Researcher: The target is a bacterial carrier domain-containing protein: MNEKLRNIFASVLDIPLEEVTDELAYGQHDKWDSMSHMMLIADIESNFDIMIDTDDIIDMSSFAKAQEIVAKYESE

The starting nanobody is: QLQLVESGGGLVQAGGSMRLSCAASGTIADATVGWHRQAPGKQRELVAKIMGGRIRYDDSVKGRFTISRDNTKNTVYLQMNSLKVEDTAVYYCAAISYDDIPQLYWGQGTQVTVSS

Predicted starting complex, target first:
Amino acid sequence: MNEKLRNIFASVLDIPLEEVTDELAYGQHDKWDSMSHMMLIADIESNFDIMIDTDDIIDMSSFAKAQEIVAKYESE
Amino acid sequence: QLQLVESGGGLVQAGGSMRLSCAASGTIADATVGWHRQAPGKQRELVAKIMGGRIRYDDSVKGRFTISRDNTKNTVYLQMNSLKVEDTAVYYCAAISYDDIPQLYWGQGTQVTVSS
Repeated sequence: MNEKLRNIFASVLDIPLEEVTDELAYGQHDKWDSMSHMMLIADIESNFDIMIDTDDIIDMSSFAKAQEIVAKYESE
Repeated sequence: QLQLVESGGGLVQAGGSMRLSCAASGTIADATVGWHRQAPGKQRELVAKIMGGRIRYDDSVKGRFTISRDNTKNTVYLQMNSLKVEDTAVYYCAAISYDDIPQLYWGQGTQVTVSS
């Protein structure tokens, strides 16, 4: 589960897998900008077959947050 | 600052149709726009979302509701068909703007009442 999400981040952001740490953050890593953020949301939704709420799209500001958010949708 | 104004709500009989509009004060071509609803005593829930060229629906409305966007009018629509009493709610338009930092904007809401 977390490794599936880690692979999505590495692929969409075009960064090494080892750079996808819990501290990886929107606006602090130059590969994670508004365009790649939308691509992340879209790929996460496709791969997990979920619909992420607008509040959660805004709140997905780090890989750690992304793990928490996706877990919420999978348990429902 | 993005401003959103919903319109088109009202009273409709079950089985009927209604179209909601969300007019934006600026371009929404690259925005994420979602329609939410809040029924009495319930939490607000996302029913449809358009992000770029991708559309998602909640299972409870799939096949009955259609979200669309007219970029020339900066307007997003929700076409609601085969309405059920359970669809009674205040419907809200929400948009995420990415101008500086991602920011979420909400409209004031429009009441939809479905009577049996």

Where do they meet?

Modeller: At a largely helical site, where the target's hydrophobic Met38, Met51, Ile57 and Ile58 lie alongside acidic Glu45 and Asp53. Numbering is sequential along each chain, and residues are the binder's unless I assign them to the target. All structures and outcomes are computed, not measured.

Researcher: The first trial is Arg56→Tyr in CDR2. The arginine salt-bridges target Glu45, hydrogen-bonds target Ser46 and rests against target Met51. True or false: this change would favor binding.

Modeller: False; it is predicted to disfavor binding. No reliable pose emerges, but losing the charge pair is a plausible cause.

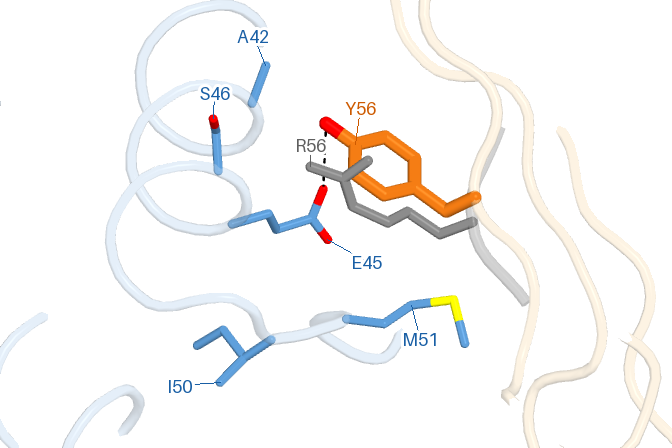
Arg56→Tyr beside target Glu45, Ser46 and Met51, with the old side chain gray, the new orange and target residues blue. In every panel, a dashed line is a polar contact in that particular model; the text counts only contacts that most of the models share.

Researcher: CDR1's Asp30 grazes target Met38, and CDR3's Ile101 has no steady partner. In which direction do Asp30→Pro and Ile101→Pro push binding?

Modeller: Upward in the prediction, making this the running best. Pro101 packs against target Tyr26, while Pro30 makes no lasting contact. Proline may stiffen the loops, but this trial cannot separate the changes.

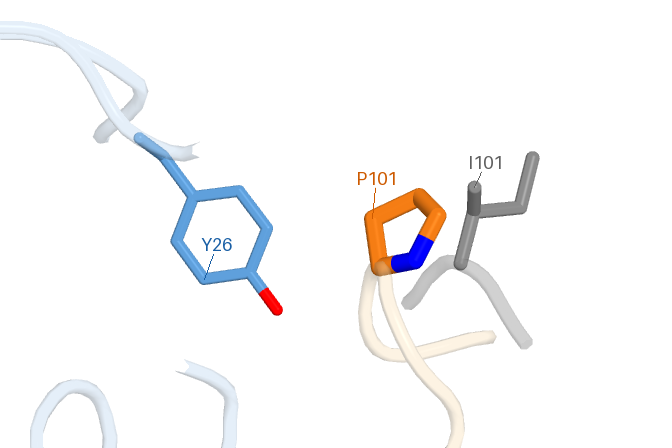
Ile101→Pro beside target Tyr26.

Researcher: Binder Met51 contacts target Ile41 and Ala42; Ile96 meets target Met38, Thr54, Ile57 and Ile58; Gln103 brushes target Ile58. Do Met51→Gln, Ile96→Val and Gln103→Arg weaken binding?

Modeller: No, they strengthen predicted binding, and all carry forward. Gln51 packs against target Met38 and hydrogen-bonds its backbone, while Val96 and Arg103 keep the same partners. The added bond or valine's smaller size may help.

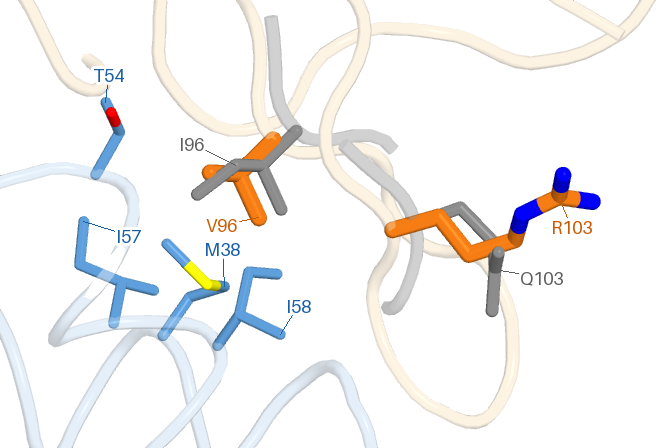
Ile96→Val and Gln103→Arg with target Met38, Thr54, Ile57 and Ile58.

Researcher: CDR2's Lys49 salt-bridges target Glu45. In CDR3, Tyr98 lies against target Met35 and Met38, and Asp100 hydrogen-bonds target Tyr26. Are Lys49→Asn, Tyr98→Thr and Asp100→Met likely to reinforce the interaction?

Modeller: No, they are expected to undermine it severely. The variant cannot be placed confidently; removing two charges and an aromatic ring may cost several anchors.

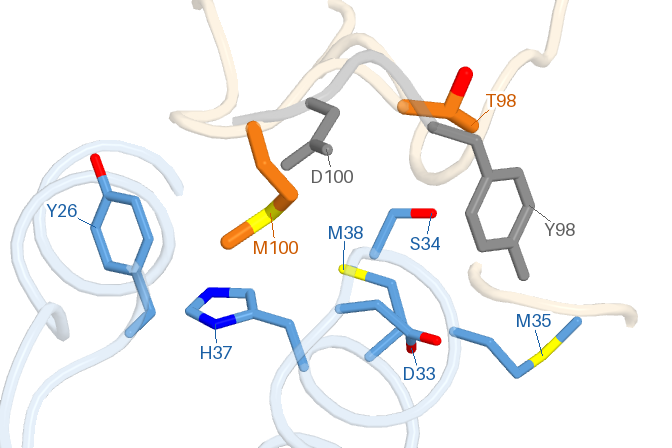
Tyr98→Thr and Asp100→Met near target Tyr26, Ser34, Met35 and Met38.

Researcher: In the running best, Lys49 pairs with target Glu45 and Arg56 with target Asp49. True or false: Lys49→Gly with Arg56→Phe would favor binding.

Modeller: False; modelled binding is far weaker, with no dependable pose. Neither replacement is positive, which probably leaves the target's acids unpaired.

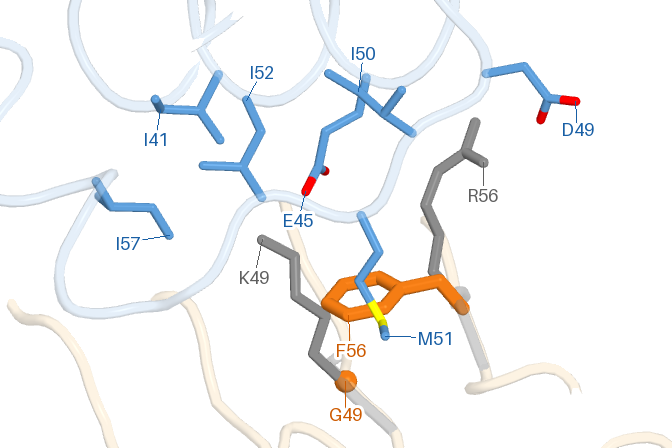
Lys49→Gly and Arg56→Phe, laid onto the earlier pose, with target Glu45, Asp49 and Met51.

Researcher: Tyr98 covers target Met35 and Met38, and CDR3's Leu104 meets target Thr54 and Ile58. Which way do Tyr98→Leu and Leu104→Phe push binding?

Modeller: Sharply downward, by prediction. The pose is uncertain, but both replacements are hydrophobic, suggesting that greasiness alone is insufficient.

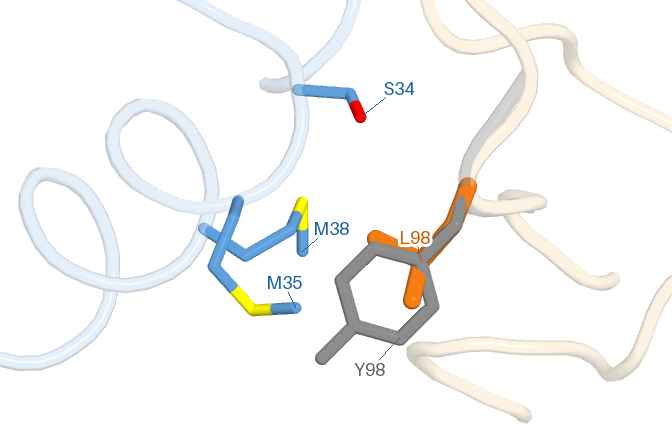
Tyr98→Leu beside target Ser34, Met35 and Met38.

Researcher: Do Tyr57→Ala, Tyr98→Gln and Pro102→Ala weaken binding? Tyr57 skims target Met51, Tyr98 has its methionine contacts, and Pro102 touches target Tyr26, Ser34 and His37.

Modeller: Yes, computed binding falls greatly. Gln98 retains a backbone hydrogen bond to target Ser34 but loses the methionines, and Ala102 only grazes target Ile58. Reduced CDR3 packing is a likely reason.

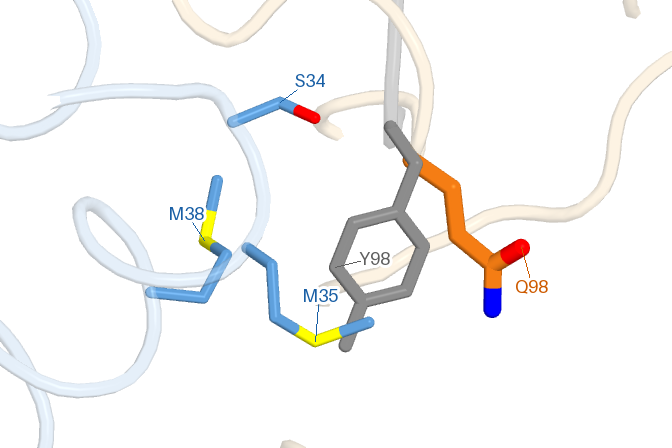
Tyr98→Gln with target Ser34, Met35 and Met38.

Researcher: Asp58 and Arg103 lightly touch target Met51 and Ile58, respectively, while Tyr98 packs against target Met35 and Met38. Would Asp58→Glu, Tyr98→His and Arg103→Tyr reinforce the interaction?

Modeller: No, they are predicted to undermine it. Glu58 and Tyr103 stay peripheral, while His98 loses the methionine packing. Its smaller, more polar ring may suit that surface poorly.

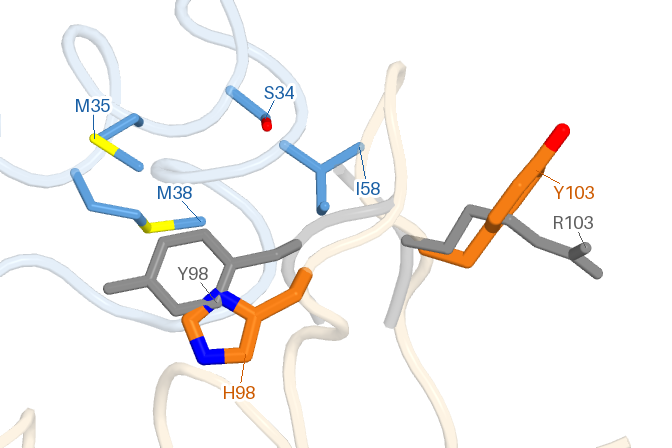
Tyr98→His and Arg103→Tyr with target Ser34, Met35, Met38 and Ile58.

Researcher: Besides its salt bridge, Lys49 lies along target Met51 and hydrogen-bonds the backbone of target Ile52. True or false: Lys49→Met alone would favor binding.

Modeller: False; predicted binding is much weaker, and no convincing pose appears. Methionine is similarly long, so the missing charged amine probably matters.

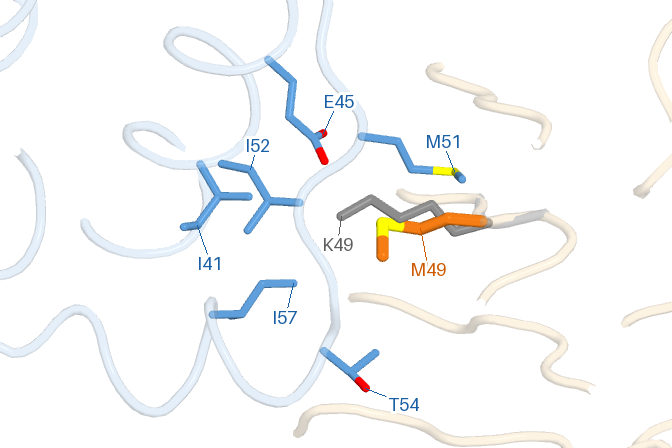
Lys49→Met, laid onto the earlier pose, with target Glu45, Met51 and Ile52.

Researcher: Arg56 pairs with target Asp49 and hydrogen-bonds the backbones of target Glu45 and Ile50. In which direction does Arg56→Phe alone push binding?

Modeller: Steeply downward in the model. Phe56 still packs against target Glu45 and Met51, but that apparently cannot replace arginine's polar bonds.

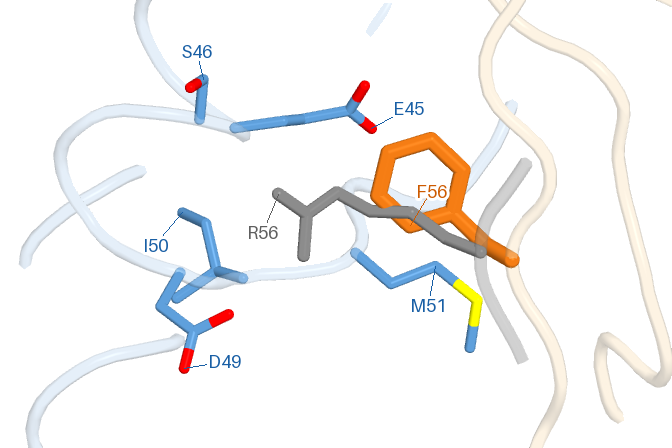
Arg56→Phe among target Glu45, Asp49, Ile50 and Met51.

Researcher: Gln51 bonds to the backbone of target Met38, and Val96 sits against target Met38, Thr54, Ile57 and Ile58. Do Gln51→Ile and Val96→Ile weaken binding?

Modeller: Yes, they are predicted to. Ile51 contacts target Ile41 instead, and Ile96 gains no partners. The lost hydrogen bond or extra bulk could be responsible.

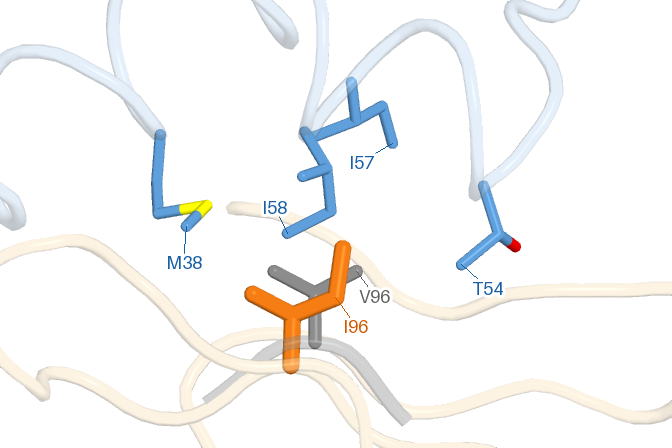
Val96→Ile with target Met38, Thr54, Ile57 and Ile58.

Researcher: Gln51 and Val96 have those same contacts, and Pro101 rests on target Tyr26. Are Gln51→Tyr, Val96→Ile and Pro101→Ile likely to reinforce the interaction?

Modeller: No, a large loss is expected. Without a trustworthy pose, crowding and a looser CDR3 are only guesses.

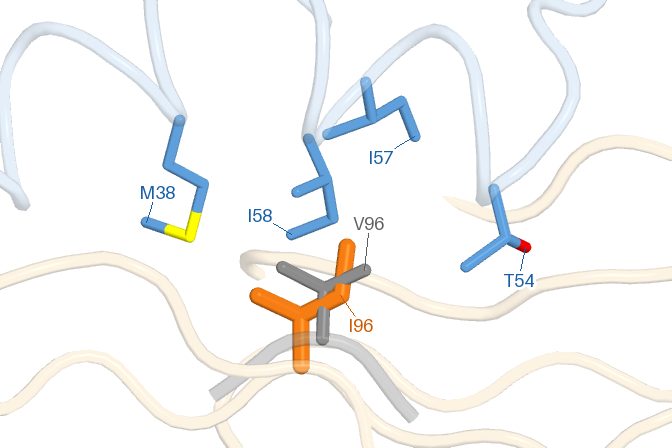
Val96→Ile near target Met38, Thr54, Ile57 and Ile58.

Researcher: Pro30 has no stable target contact. True or false: Pro30→Asp, restoring the starting residue, would favor binding.

Modeller: True in the prediction, and this becomes the running best. Asp30 merely brushes target Met38, but Thr32 and Tyr98 now reach target Ile57, while Gln51 loses its hydrogen bond. CDR1 may settle differently without proline. This also hints that Pro101 supplied the proline pair's earlier gain.

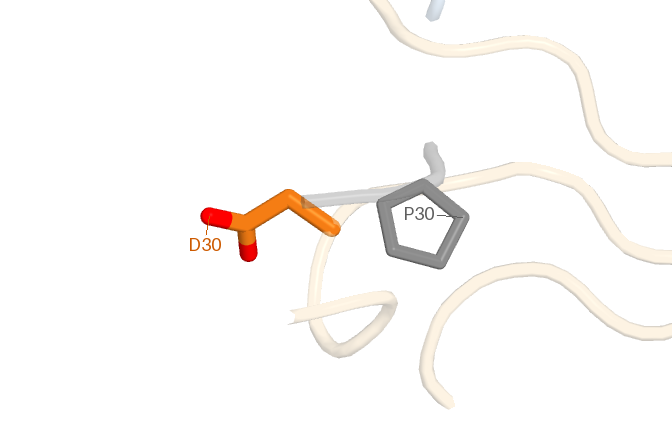
Pro30→Asp, with the old binder laid onto the new pose and no target residue close enough to draw.

Researcher: Val96 contacts target Thr54, Ile57 and Ile58; Asp99 skims target Tyr26 and Ser34; Arg103 grazes target Ile58. Which way do Val96→Ile, Asp99→Tyr and Arg103→Gln push binding?

Modeller: Far downward, as modelled. Ile96 and Gln103 keep the same partners, and Tyr99 has no steady one. Thr32 and Tyr98 lose target Ile57, suggesting an indirect effect on loop placement.

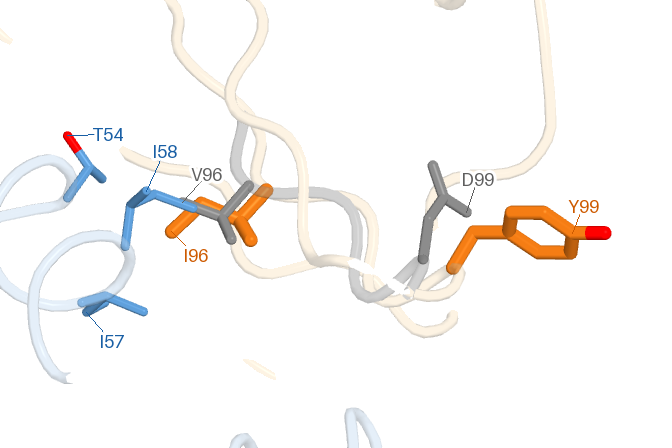
Val96→Ile and Asp99→Tyr with target Thr54, Ile57 and Ile58.

Researcher: Leu104 nestles against target Thr54, Asp55 and Ile58. Does Leu104→Ile weaken binding?

Modeller: Yes, the predicted loss is large. Ile104 loses target Asp55, and framework His36 loses its hydrogen bond to target Asp53 and its packing against target Thr54. Branching nearer the backbone probably disturbs the fit.

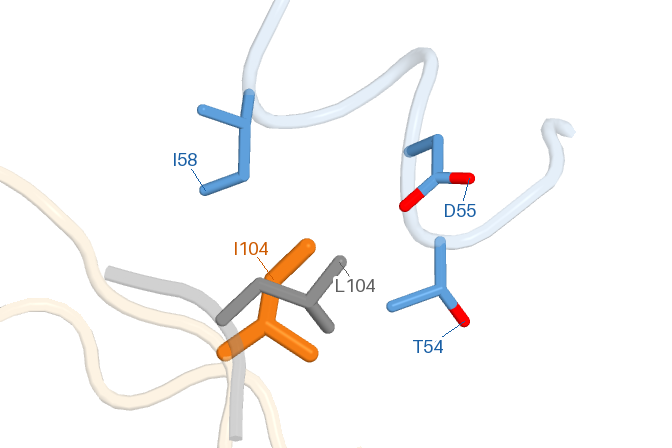
Leu104→Ile beside target Thr54, Asp55 and Ile58.

Researcher: Asp58 just reaches target Met51, as Arg103 does target Ile58. Would Asp58→Ser and Arg103→Ser reinforce the interaction?

Modeller: No, predicted binding stays about the same, and the running best stands. Both serines make only glancing contact, suggesting that these positions contribute little.

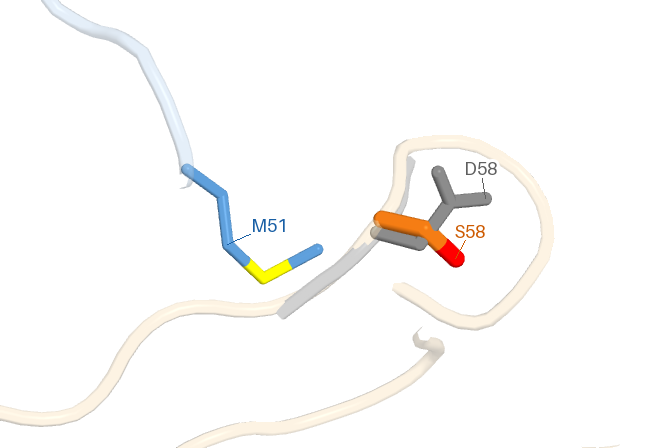
Asp58→Ser beside target Met51.

Researcher: Thr32 touches target Ile57, Arg56 salt-bridges target Asp49, and Tyr57 skims target Met51. True or false: Thr32→Leu, Arg56→His and Tyr57→Leu would favor binding.

Modeller: False; computed binding is far weaker. Leu32 adds contact with target Met38 and Leu57 stays marginal, but His56 lacks arginine's salt bridge and hydrogen bond, which may outweigh the added packing.

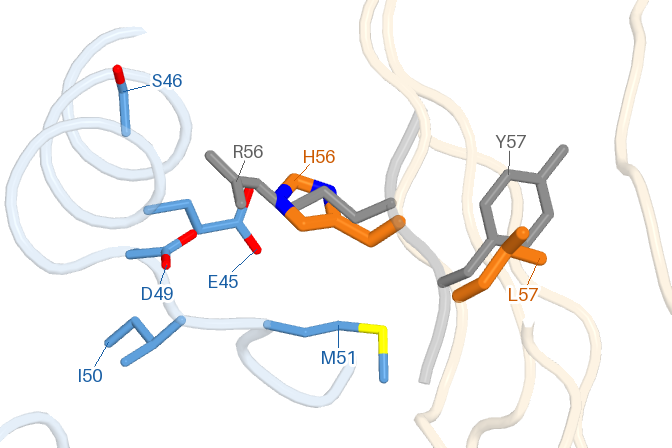
Arg56→His and Tyr57→Leu with target Glu45, Asp49 and Met51.

Researcher: Lys49 pairs with target Glu45, Tyr57 brushes target Met51, and Tyr98 covers target Met38 and Ile57. In which direction do Lys49→Asn, Tyr57→Val and Tyr98→Leu push binding?

Modeller: Strongly downward in the prediction, with no reliable pose. Losing lysine could suffice, judging from Lys49→Met, though the other changes may contribute.

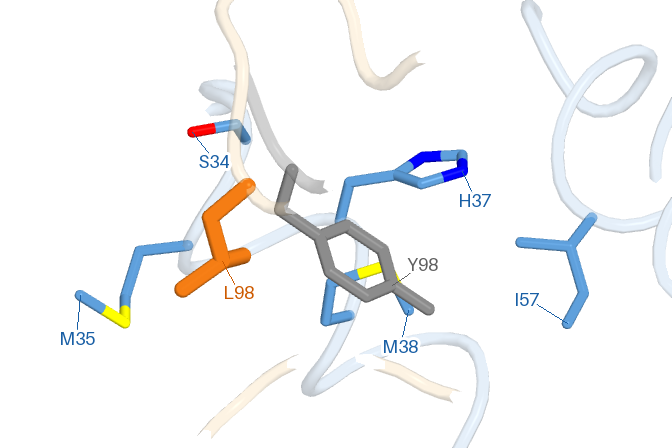
Tyr98→Leu near target Ser34, Met38 and Ile57.

Researcher: Which design is best overall?

Modeller: The one from the Pro30→Asp trial, predicted to bind far better than the start, with a confidently modelled interface. It carries Met51→Gln, Ile96→Val, Ile101→Pro and Gln103→Arg: QLQLVESGGGLVQAGGSMRLSCAASGTIADATVGWHRQAPGKQRELVAKIQGGRIRYDDSVKGRFTISRDNTKNTVYLQMNSLKVEDTAVYYCAAVSYDDPPRLYWGQGTQVTVSS

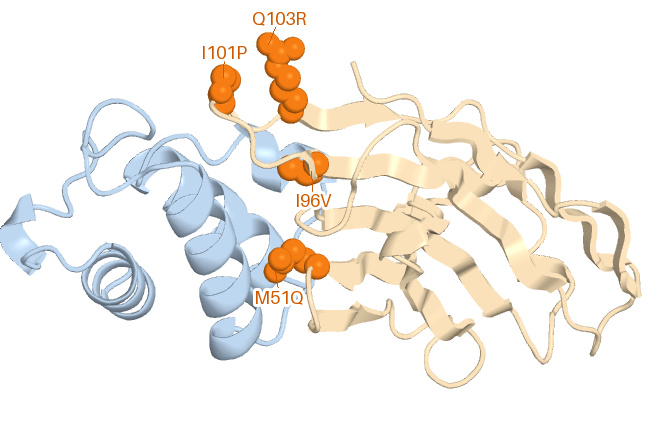
The final complex, with the target pale blue, the binder pale orange and side chains differing from the start as orange spheres.

Researcher: What does this target want from a binder?

Modeller: The predictions favor long, positive hydrogen-bond donors in CDR2: Lys49 for target Glu45 and Arg56 for target Asp49. They also favor leucine's particular shape at 104, against target Thr54, Asp55 and Ile58. Single changes support all three.

Combined changes give less certain support to Tyr98's broad ring against target Met38 and Ile57, compact Val96, polar Gln51, and prolines at 101 and 102 beside target Tyr26. Binder positions 58 and 103 appear to tolerate serine. The predictions argue against uncharged replacements at 49 or 56, isoleucine at 104, proline at 30 and, more tentatively, smaller side chains at 98.